# Tuning an antibody Fv against an HMA domain-containing protein

A surface crowded with both positive and negative charges is a demanding place to bind. Each charged group gives up water when it is covered, so it needs a suitable partner, while the nonpolar patches in between need a close fit. This site on an HMA domain-containing protein from Planococcaceae posed that problem, with acidic and basic side chains interspersed with leucines across a helix and neighboring strands.

Target sequence: MRKMTIFVTEAKSQRPIRELEDLLLKEPGVERALVNVADGEVKLELDETEIKESQIIRLIKEAGFHVE

Starting Fv: VH: QVQLVQSGAEVKKPGASVKVSCKASGYDFDFDRLNWMRQAPGQGLEWMGWILPRVDKTKYADKFQGRVTFTLDTSISTAYMELSRLRSDDTAVYYCAREIKYINAFGYWGQGTLVTVSS VL: DVVMTQSPLSLPVTLGQPASISCRSSQSYDDLDDFGGVHWYLQKPGQSPQLLIYKASNRFSGVPDRFSGSGSGTDFTLKISRVEAEDVGVYYCMQYSHGRATFGQGTKLEIK

Backbone model:
């Protein structure tokens, strides 16, 4: 398991956060996804044998979110 | 008020399957993981896995991988645990429990379902 | 797999006296983990388990303040400042990490 922290610009209100969490939690290899509404911090726990950090970044960007 | 109500006791023969239900009320059913545990008579608690209704995602303890399946009927806020190819050592009380997001602990438990496997 | 080892497995206590239960993990928990932790449950006779302490030291809603938890790394402790008759039952520590949970063997608390 690997921990990853990123900041997502849009993750500052309930609907974008829910959409982002659903997007991430659906992926094989994403164990947990926690979003802090105060600053858009996204903490992830990943199974590195199933998904890489670069795939997470690509997934988020392809869904229309901006990674800071 | 949060409640988890499980189906009634079952008696099964070796080789059969059992399906235990867990009906949730008093909270948003799809929000939290629902965990399954069992407890053989006179023994400790054993974790079997969880389902996250929000995205229909599951995890199974290695011991049960290939024999256990977690499913949902979200229209009635109900989860199911099916255990196949039963053996006498599967005799236990089976519990569902709500895992509370952010604290990651099992805050609310069903009343338990006794499954007896005997020839 | 993570192993949780409880001690003692049997704990006879005089009413009104303190009690202490230890739990040792085969994996280190150096910090309060946003994704899991070590938790404590009580199973009273004939009842389902109930959550007492989450993430080592936090009392769950409705849990009396005579219950407290502490610990970090591999060593965790549950304390009852003054044991009451209603505290009888089996106490379990549980670790939860990487989406997988493991219970200790249980500690049976009895009034002597």
């Amino acid at each position: 398991m690997r921990k990853m922290t990123i900041f997502v610009t849009e993750a500052k209100s309930q609907r974008p956060i829910r959409e982002l969490e659903d997007l991430l939690l659906k992926e094989p290899g994403v164990e947990r996804a926690l979003v802090n509404v105060a600053d858009g911090e996204v903490k992830l726990e990943l199974d590195e044998t199933e998904i890489k950090e670069s795939q997470i970044i690509r997934l988020i960007k392809e869904a229309g979110f901006h990674v800071e | 008020q949060v409640q988890l109500v499980q189906s009634g006791a079952e008696v099964k023969k070796p080789g059969a399957s059992v399906k235990v239900s867990c009906k949730a009320s008093g909270y948003d059913f799809d929000f939290d993981r629902l965990n399954w545990m069992r407890q053989a008579p006179g023994q400790g608690l054993e974790w079997m896995g969880w389902i996250l209704p929000r995205v229909d995602k599951t995890k199974y303890a290695d011991k049960f991988q290939g024999r256990v399946t977690f499913t949902l009927d979200t229209s009635i806020s109900t989860a199911y645990m099916e255990l196949s190819r039963l053996r006498s050592d599967d005799t236990a009380v089976y519990y569902c429990a709500r895992e509370i997001k952010y604290i990651n602990a099992f805050g609310y438990w069903g009343q338990g379902t006794l499954v007896t496997v005997s020839s | 797999d993570v192993v949780m080892t409880q001690s003692p497995l049997s704990l006879p206590v005089t009413l009104g006296q303190p009690a202490s239960i230890s739990c040792r993990s085969s994996q280190s928990y150096d910090d309060l983990d946003d994704f899991g932790g070590v938790h404590w449950y009580l199973q009273k006779p004939g009842q389902s388990p109930q959550l007492l302490i989450y993430k080592a030291s936090n009392r769950f809603s409705g849990v009396p303040d005579r219950f407290s938890g502490s610990g970090s790394g591999t060593d965790f402790t549950l304390k009852i400042s003054r044991v009451e008759a209603e505290d009888v039952g089996v106490y379990y520590c549980m670790q939860y990490s990487h989406g997988r949970a493991t219970f200790g063997q249980g500690t049976k608390l009895e009034i002597k």

All structures and outcomes here were predicted by computer, and none was tested experimentally. Binder residues carry the label VH or VL and are numbered sequentially along each chain, without an antibody numbering scheme. Residues with no chain label belong to the target.

## Round 1: VH R54Q

VH R54Q was predicted to boost binding over the starting design. In CDR-H2, the arginine had formed salt bridges with E21 and D22 on the target helix and a hydrogen bond to the backbone of R18, but it also lay near the positive charge of R18. Glutamine hydrogen-bonded to both acids without carrying a charge, so relief from repulsion probably outweighed the lost salt bridges. This variant became the current lead.

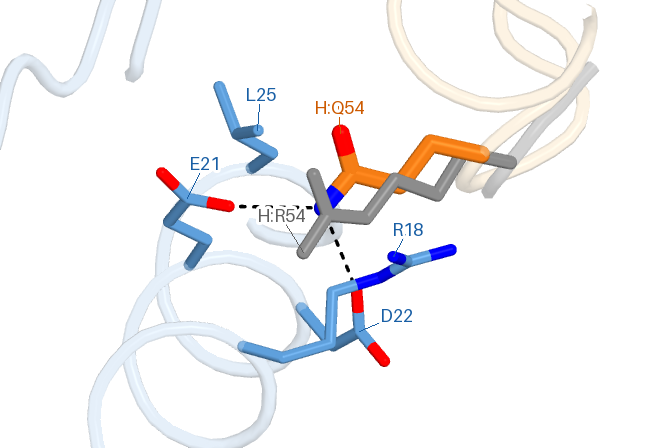
VH R54Q is shown with the old side chain in gray, the new one in orange, and target residues R18, E21, D22 and L25 in blue. The close-ups each come from a single predicted structure, whose polar contacts are dashed; the text goes by what most predictions agree on, which may be fewer bonds.

## Round 2: VL F35W

The calculation strongly disfavored VL F35W. This CDR-L1 phenylalanine had nestled against K3, R32, L34, K43, L44 and E45 on the target strands, where even the charged side chains offer nonpolar stems. With tryptophan, the complex could not be modelled reliably. The larger ring may not have fitted the space, and the current lead kept phenylalanine.

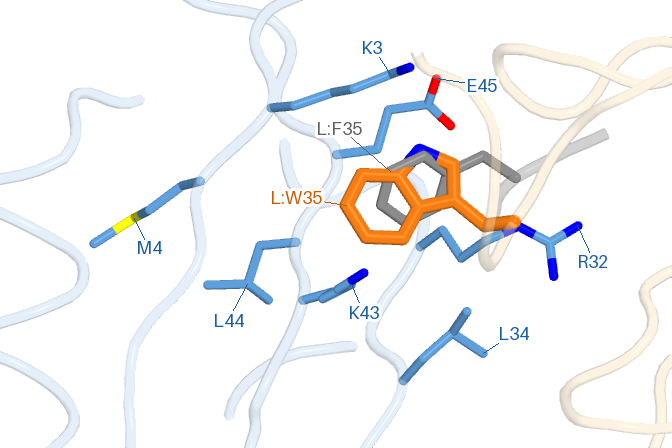
VL F35W is shown among target residues K3, M4, R32, L34, K43, L44 and E45.

## Round 3: VH R33N

VH R33N was far inferior to the current lead by the score. The CDR-H1 arginine had held E31 through both a salt bridge and a hydrogen bond to its backbone, despite the nearby positive charge of R32. The variant gave no dependable binding geometry and was dropped. Asparagine, short and neutral, presumably lacked the reach and charge to engage E31.

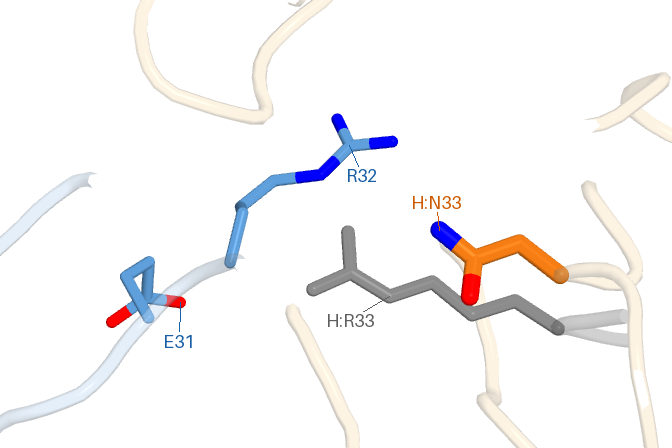
VH R33N appears beside target residues E31 and R32.

## Round 4: VH V55N

VH V55N was predicted to diminish binding sharply. Valine in CDR-H2 had rested against L25 and K26 on the helix, and its replacement left the placement of the Fv uncertain. An amide is costly to strip of water unless it finds hydrogen-bond partners, which may explain why it suited this contact poorly. Valine stayed.

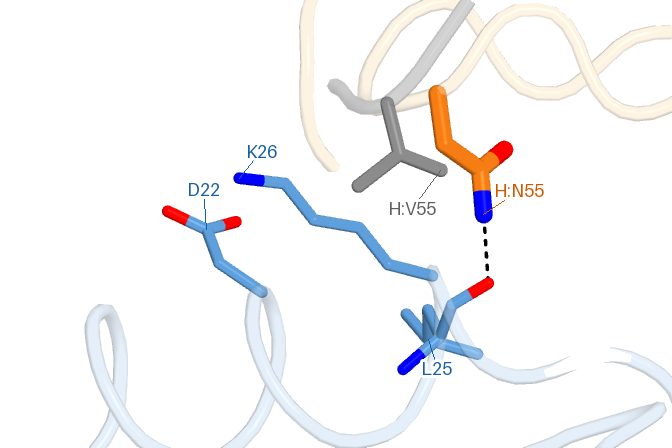
VH V55N is drawn with target residues D22, L25 and K26.

## Round 5: VH V55K

VH V55K was heavily disfavored by the calculation and was set aside. Again, no trustworthy arrangement replaced the valine's contact with L25 and K26. Lysine might have been repelled by K26, but neutral asparagine had also fared badly. The simpler inference was that this spot called for a compact, nonpolar side chain.

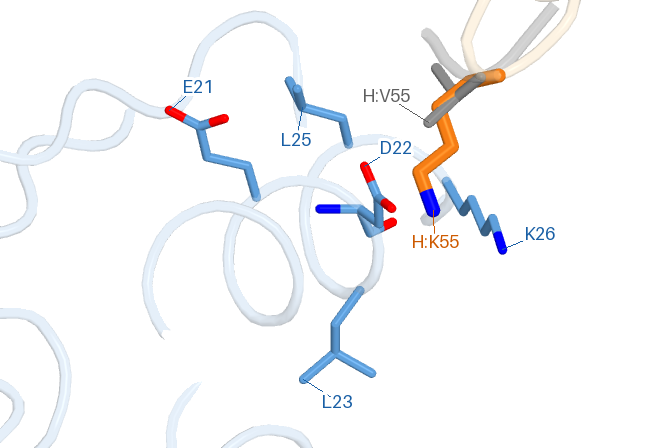
VH V55K is superimposed on the earlier design's pose, near target residues E21, D22, L23, L25 and K26.

## Round 6: VL G99D

By the score, VL G99D was much inferior, so glycine was retained. The backbone of this CDR-L3 residue had hydrogen-bonded to E31, whereas the variant could not be positioned with any certainty. Aspartate would bring a negative charge toward that glutamate, and any side chain could also disturb a loop shape that depends on glycine. This substitution could not separate the two explanations.

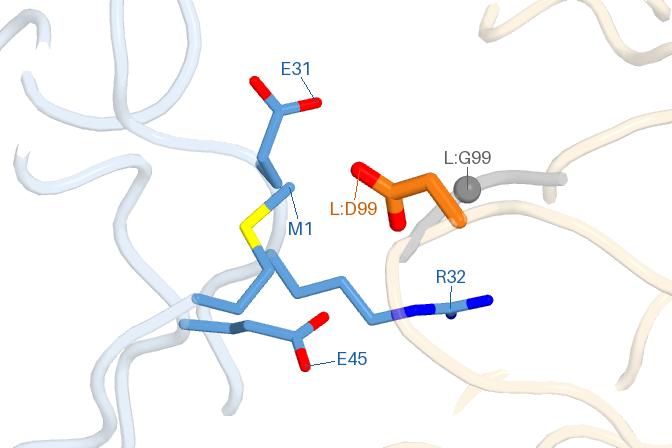
VL G99D is shown with target residues M1, E31, R32 and E45.

## Round 7: VH Y102R

VH Y102R was predicted to diminish binding greatly. The CDR-H3 tyrosine had lain against L34 and hydrogen-bonded to the backbone of V35. Arginine yielded no credible model of the complex and was not kept. A flexible, charged chain was probably a poor substitute for an aromatic ring beside leucine.

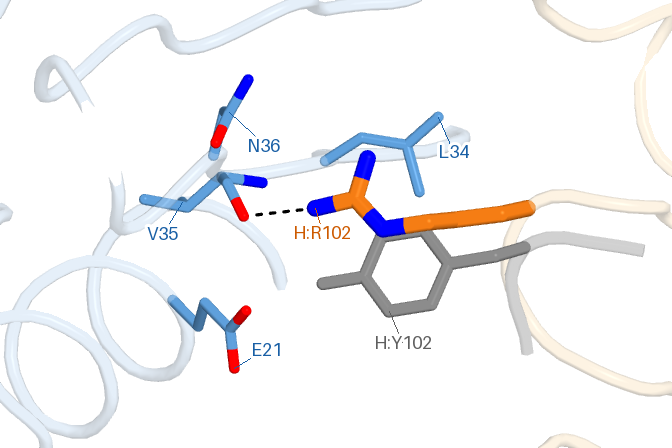
VH Y102R appears with target residues E21, L34, V35 and N36.

## Round 8: VL D34G

The calculation disfavored VL D34G by a wide margin. Aspartate in CDR-L1 had pressed against K43 and formed a salt bridge with it, and with glycine the binding mode was unresolved. Losing the charge pair was a likely cause, although a looser loop may have contributed. The current lead still carried only VH R54Q.

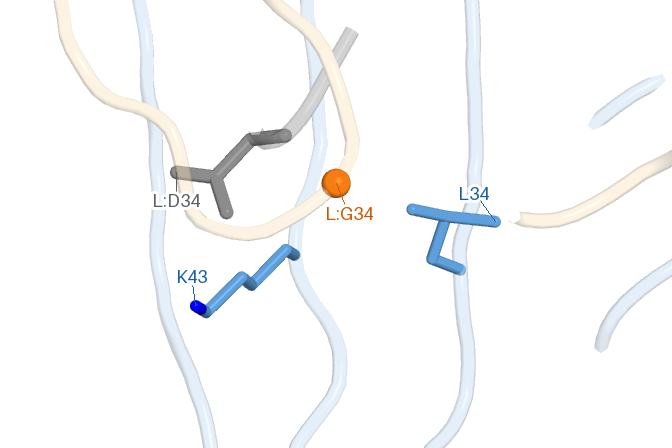
VL D34G is drawn beside target residues L34 and K43.

## Round 9: VH N104L

VH N104L was far superior by the score. The CDR-H3 asparagine had both touched R32 and hydrogen-bonded to it. Leucine kept the packing contact and gave up the bond, while VL Y96 gained a hydrogen bond to R32.

Arginine has a hydrocarbon stem as well as a charged tip, so the gain may have come from giving it a nonpolar neighbor while another residue met its polar needs. VH R54Q + N104L became the current lead.

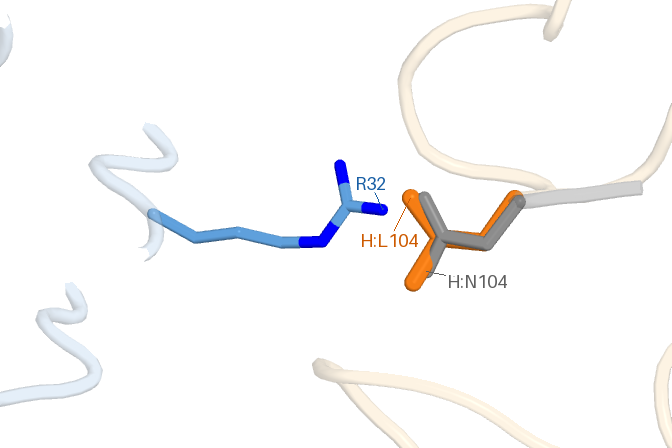
VH N104L is shown next to target residue R32.

## Round 10: VL L32F

VL L32F left predicted binding about the same. Neither leucine nor phenylalanine at this CDR-L1 position made a persistent contact with the target, so the ring apparently had nothing to engage. Leucine remained in the current lead.

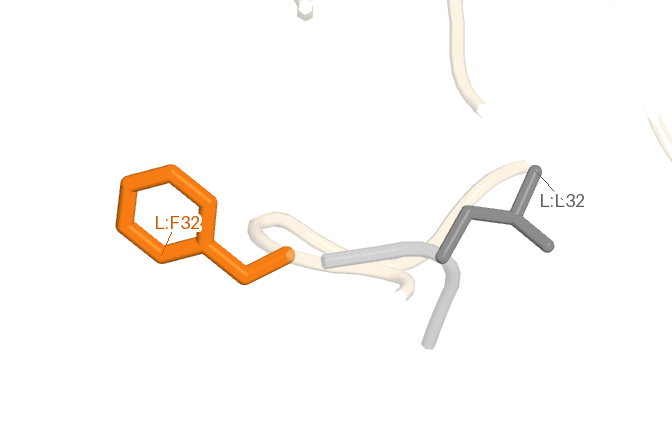
VL L32F is shown with the old binder superimposed on the new pose and no target residue close enough to draw.

## Round 11: VH Y102V

VH Y102V was disfavored by the calculation and was not adopted. Tyrosine had reached L34 and the backbone of V35, whereas valine made no consistent contact with the target. VH R33 also lost its packing against R32. Nonpolar character alone seemed insufficient here, probably because valine was too short to span the gap.

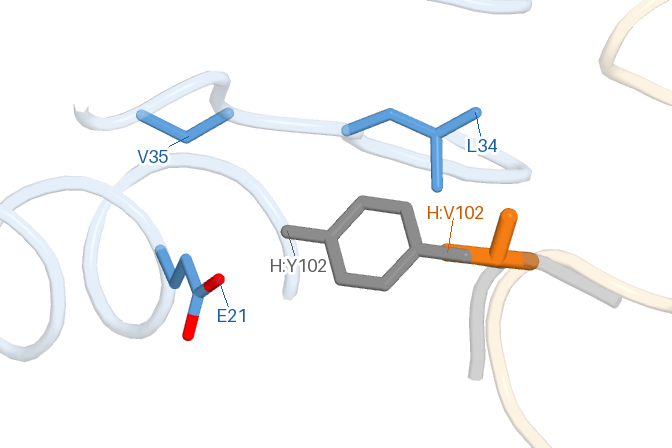
VH Y102V appears with target residues E21, L34 and V35.

## Round 12: VH Y102W

By the score, VH Y102W was roughly level with the current lead, which kept tyrosine. Tryptophan only grazed L34 and lacked the hydrogen bond to V35, and the packing of VH R33 against R32 was lost again.

Because valine had shared those last two losses, they were unlikely to explain its result by themselves. The substitutions at this position together suggested a preference for a large aromatic ring, although the contacts did not fully explain why tryptophan held up.

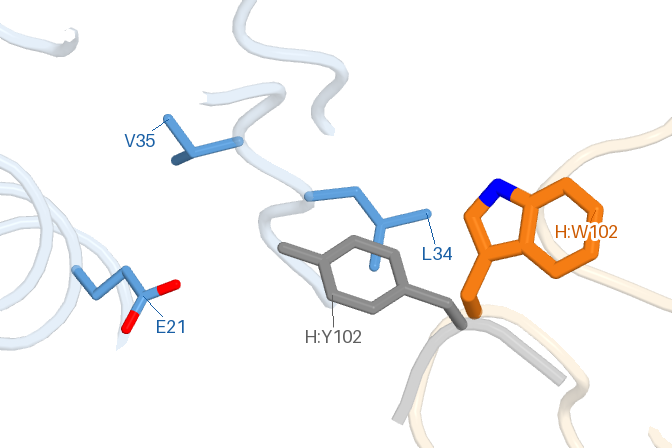
VH Y102W is drawn with target residues E21, L34 and V35.

## Round 13: VL F35S

VL F35S was predicted to diminish binding severely and was discarded. Phenylalanine had spanned the strand surface around R32, L34 and K43, and with serine no convincing complex emerged. The small hydroxyl side chain probably left that surface uncovered. Since tryptophan had also fared poorly, the position appeared to need a close match in size and shape.

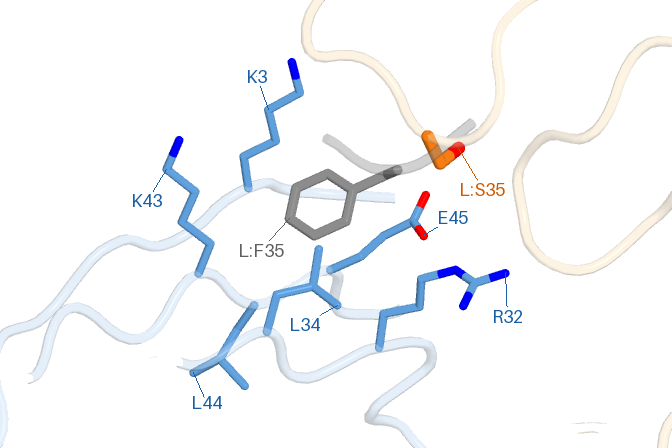
VL F35S is overlaid on the earlier design's pose, among target residues K3, R32, L34, K43, L44 and E45.

## Round 14: VH R33V

VH R33V proved greatly inferior by the score, and arginine stayed. Valine lost both the salt bridge and the backbone hydrogen bond to E31, and merely brushed R32. Elsewhere, VH K57 lost its hydrogen bond to the backbone of E27 and VH L104 came away from R32, while VH L52 gained contact with L25. Together with the asparagine result, this suggested that the grip on E31 helped seat the surrounding loops.

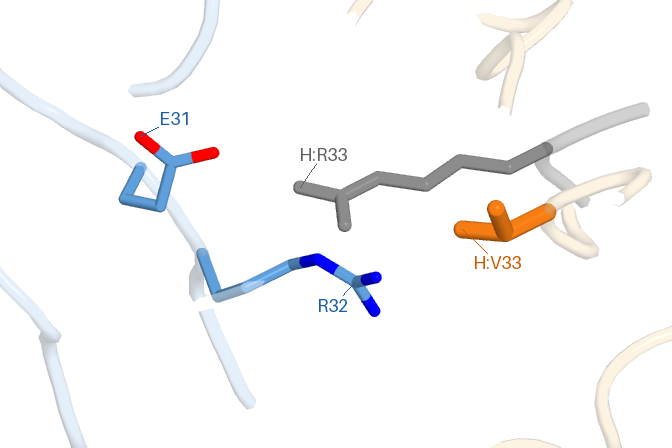
VH R33V is shown beside target residues E31 and R32.

## Round 15: VH F31T

The calculation favored VH F31T. Phenylalanine in CDR-H1 had leaned on R18, whereas threonine hardly reached it, so the contacts offered no clear reason for the gain. Perhaps a smaller, polar residue sat more comfortably beside this charged part of the helix. The substitution joined the current lead.

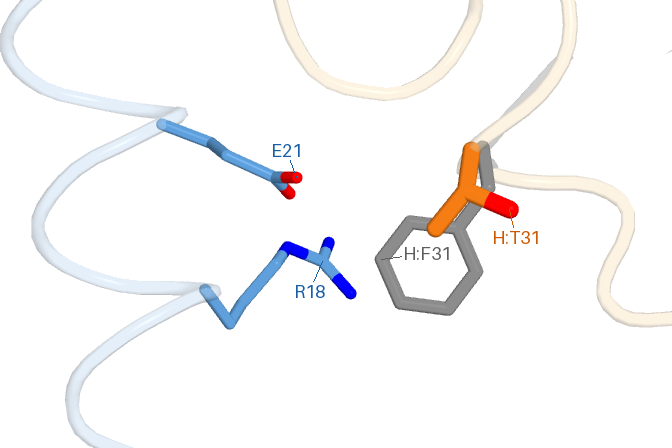
VH F31T appears with target residues R18 and E21.

## Round 16: VL L32N

VL L32N made no appreciable difference by the score and was not carried forward. Like leucine and phenylalanine, asparagine formed no lasting contact with the target. Tolerance of such different side chains fitted a position outside the interface.

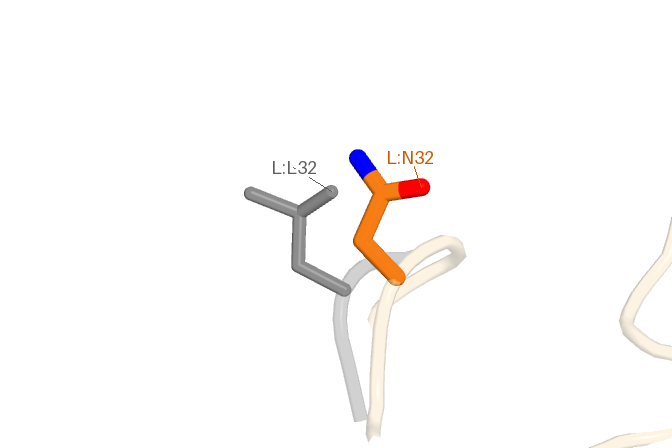
VL L32N is shown with no target residue near enough to be drawn.

## The final design and what the target wants

The best design overall was VH R54Q + N104L + F31T, with VL unchanged. It was far superior to the start by the score, and its interface was predicted with confidence.

Final Fv: VH: QVQLVQSGAEVKKPGASVKVSCKASGYDFDTDRLNWMRQAPGQGLEWMGWILPQVDKTKYADKFQGRVTFTLDTSISTAYMELSRLRSDDTAVYYCAREIKYILAFGYWGQGTLVTVSS VL: DVVMTQSPLSLPVTLGQPASISCRSSQSYDDLDDFGGVHWYLQKPGQSPQLLIYKASNRFSGVPDRFSGSGSGTDFTLKISRVEAEDVGVYYCMQYSHGRATFGQGTKLEIK

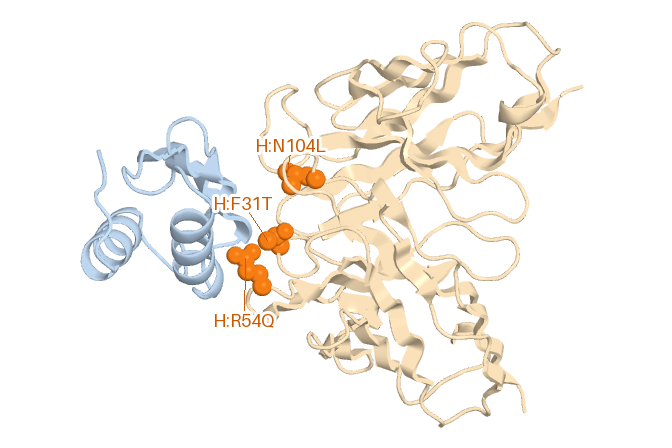
The whole final complex is shown with the target in pale blue, the binder in pale orange, and the side chains that differ from the start as orange spheres.

On the target strands, the predictions favored well-fitted nonpolar groups: phenylalanine at VL 35, tyrosine or tryptophan at VH 102 beside L34, and leucine at VH 104 against R32. Around these, they favored arginine at VH 33 and glycine at VL 99 to engage E31, and aspartate at VL 34 to pair with K43. Along the helix, they preferred nonpolar valine at VH 55, neutral glutamine at VH 54 to bond with E21 and D22, and threonine over phenylalanine at VH 31.

Further modelled salt bridges joined VH D30 to R18, VH K59 to E31, VH E99 to R32, VH K101 to E21 and VL D33 to K3, while VH K57, VL Y96 and VL H98 supplied hydrogen bonds. These positions were not varied, so their individual importance remained untested.

The predictions disfavored resizing VL F35, putting polar side chains at VH 55 or an acid at VL 99, giving up the ring at VH 102, and removing the charge of VH R33 or VL D34. Nearby like charges had to be judged case by case: replacing arginine was favored at VH 54, where glutamine still reached the acidic partners, and strongly disfavored at VH 33, where the shorter replacements probably could not.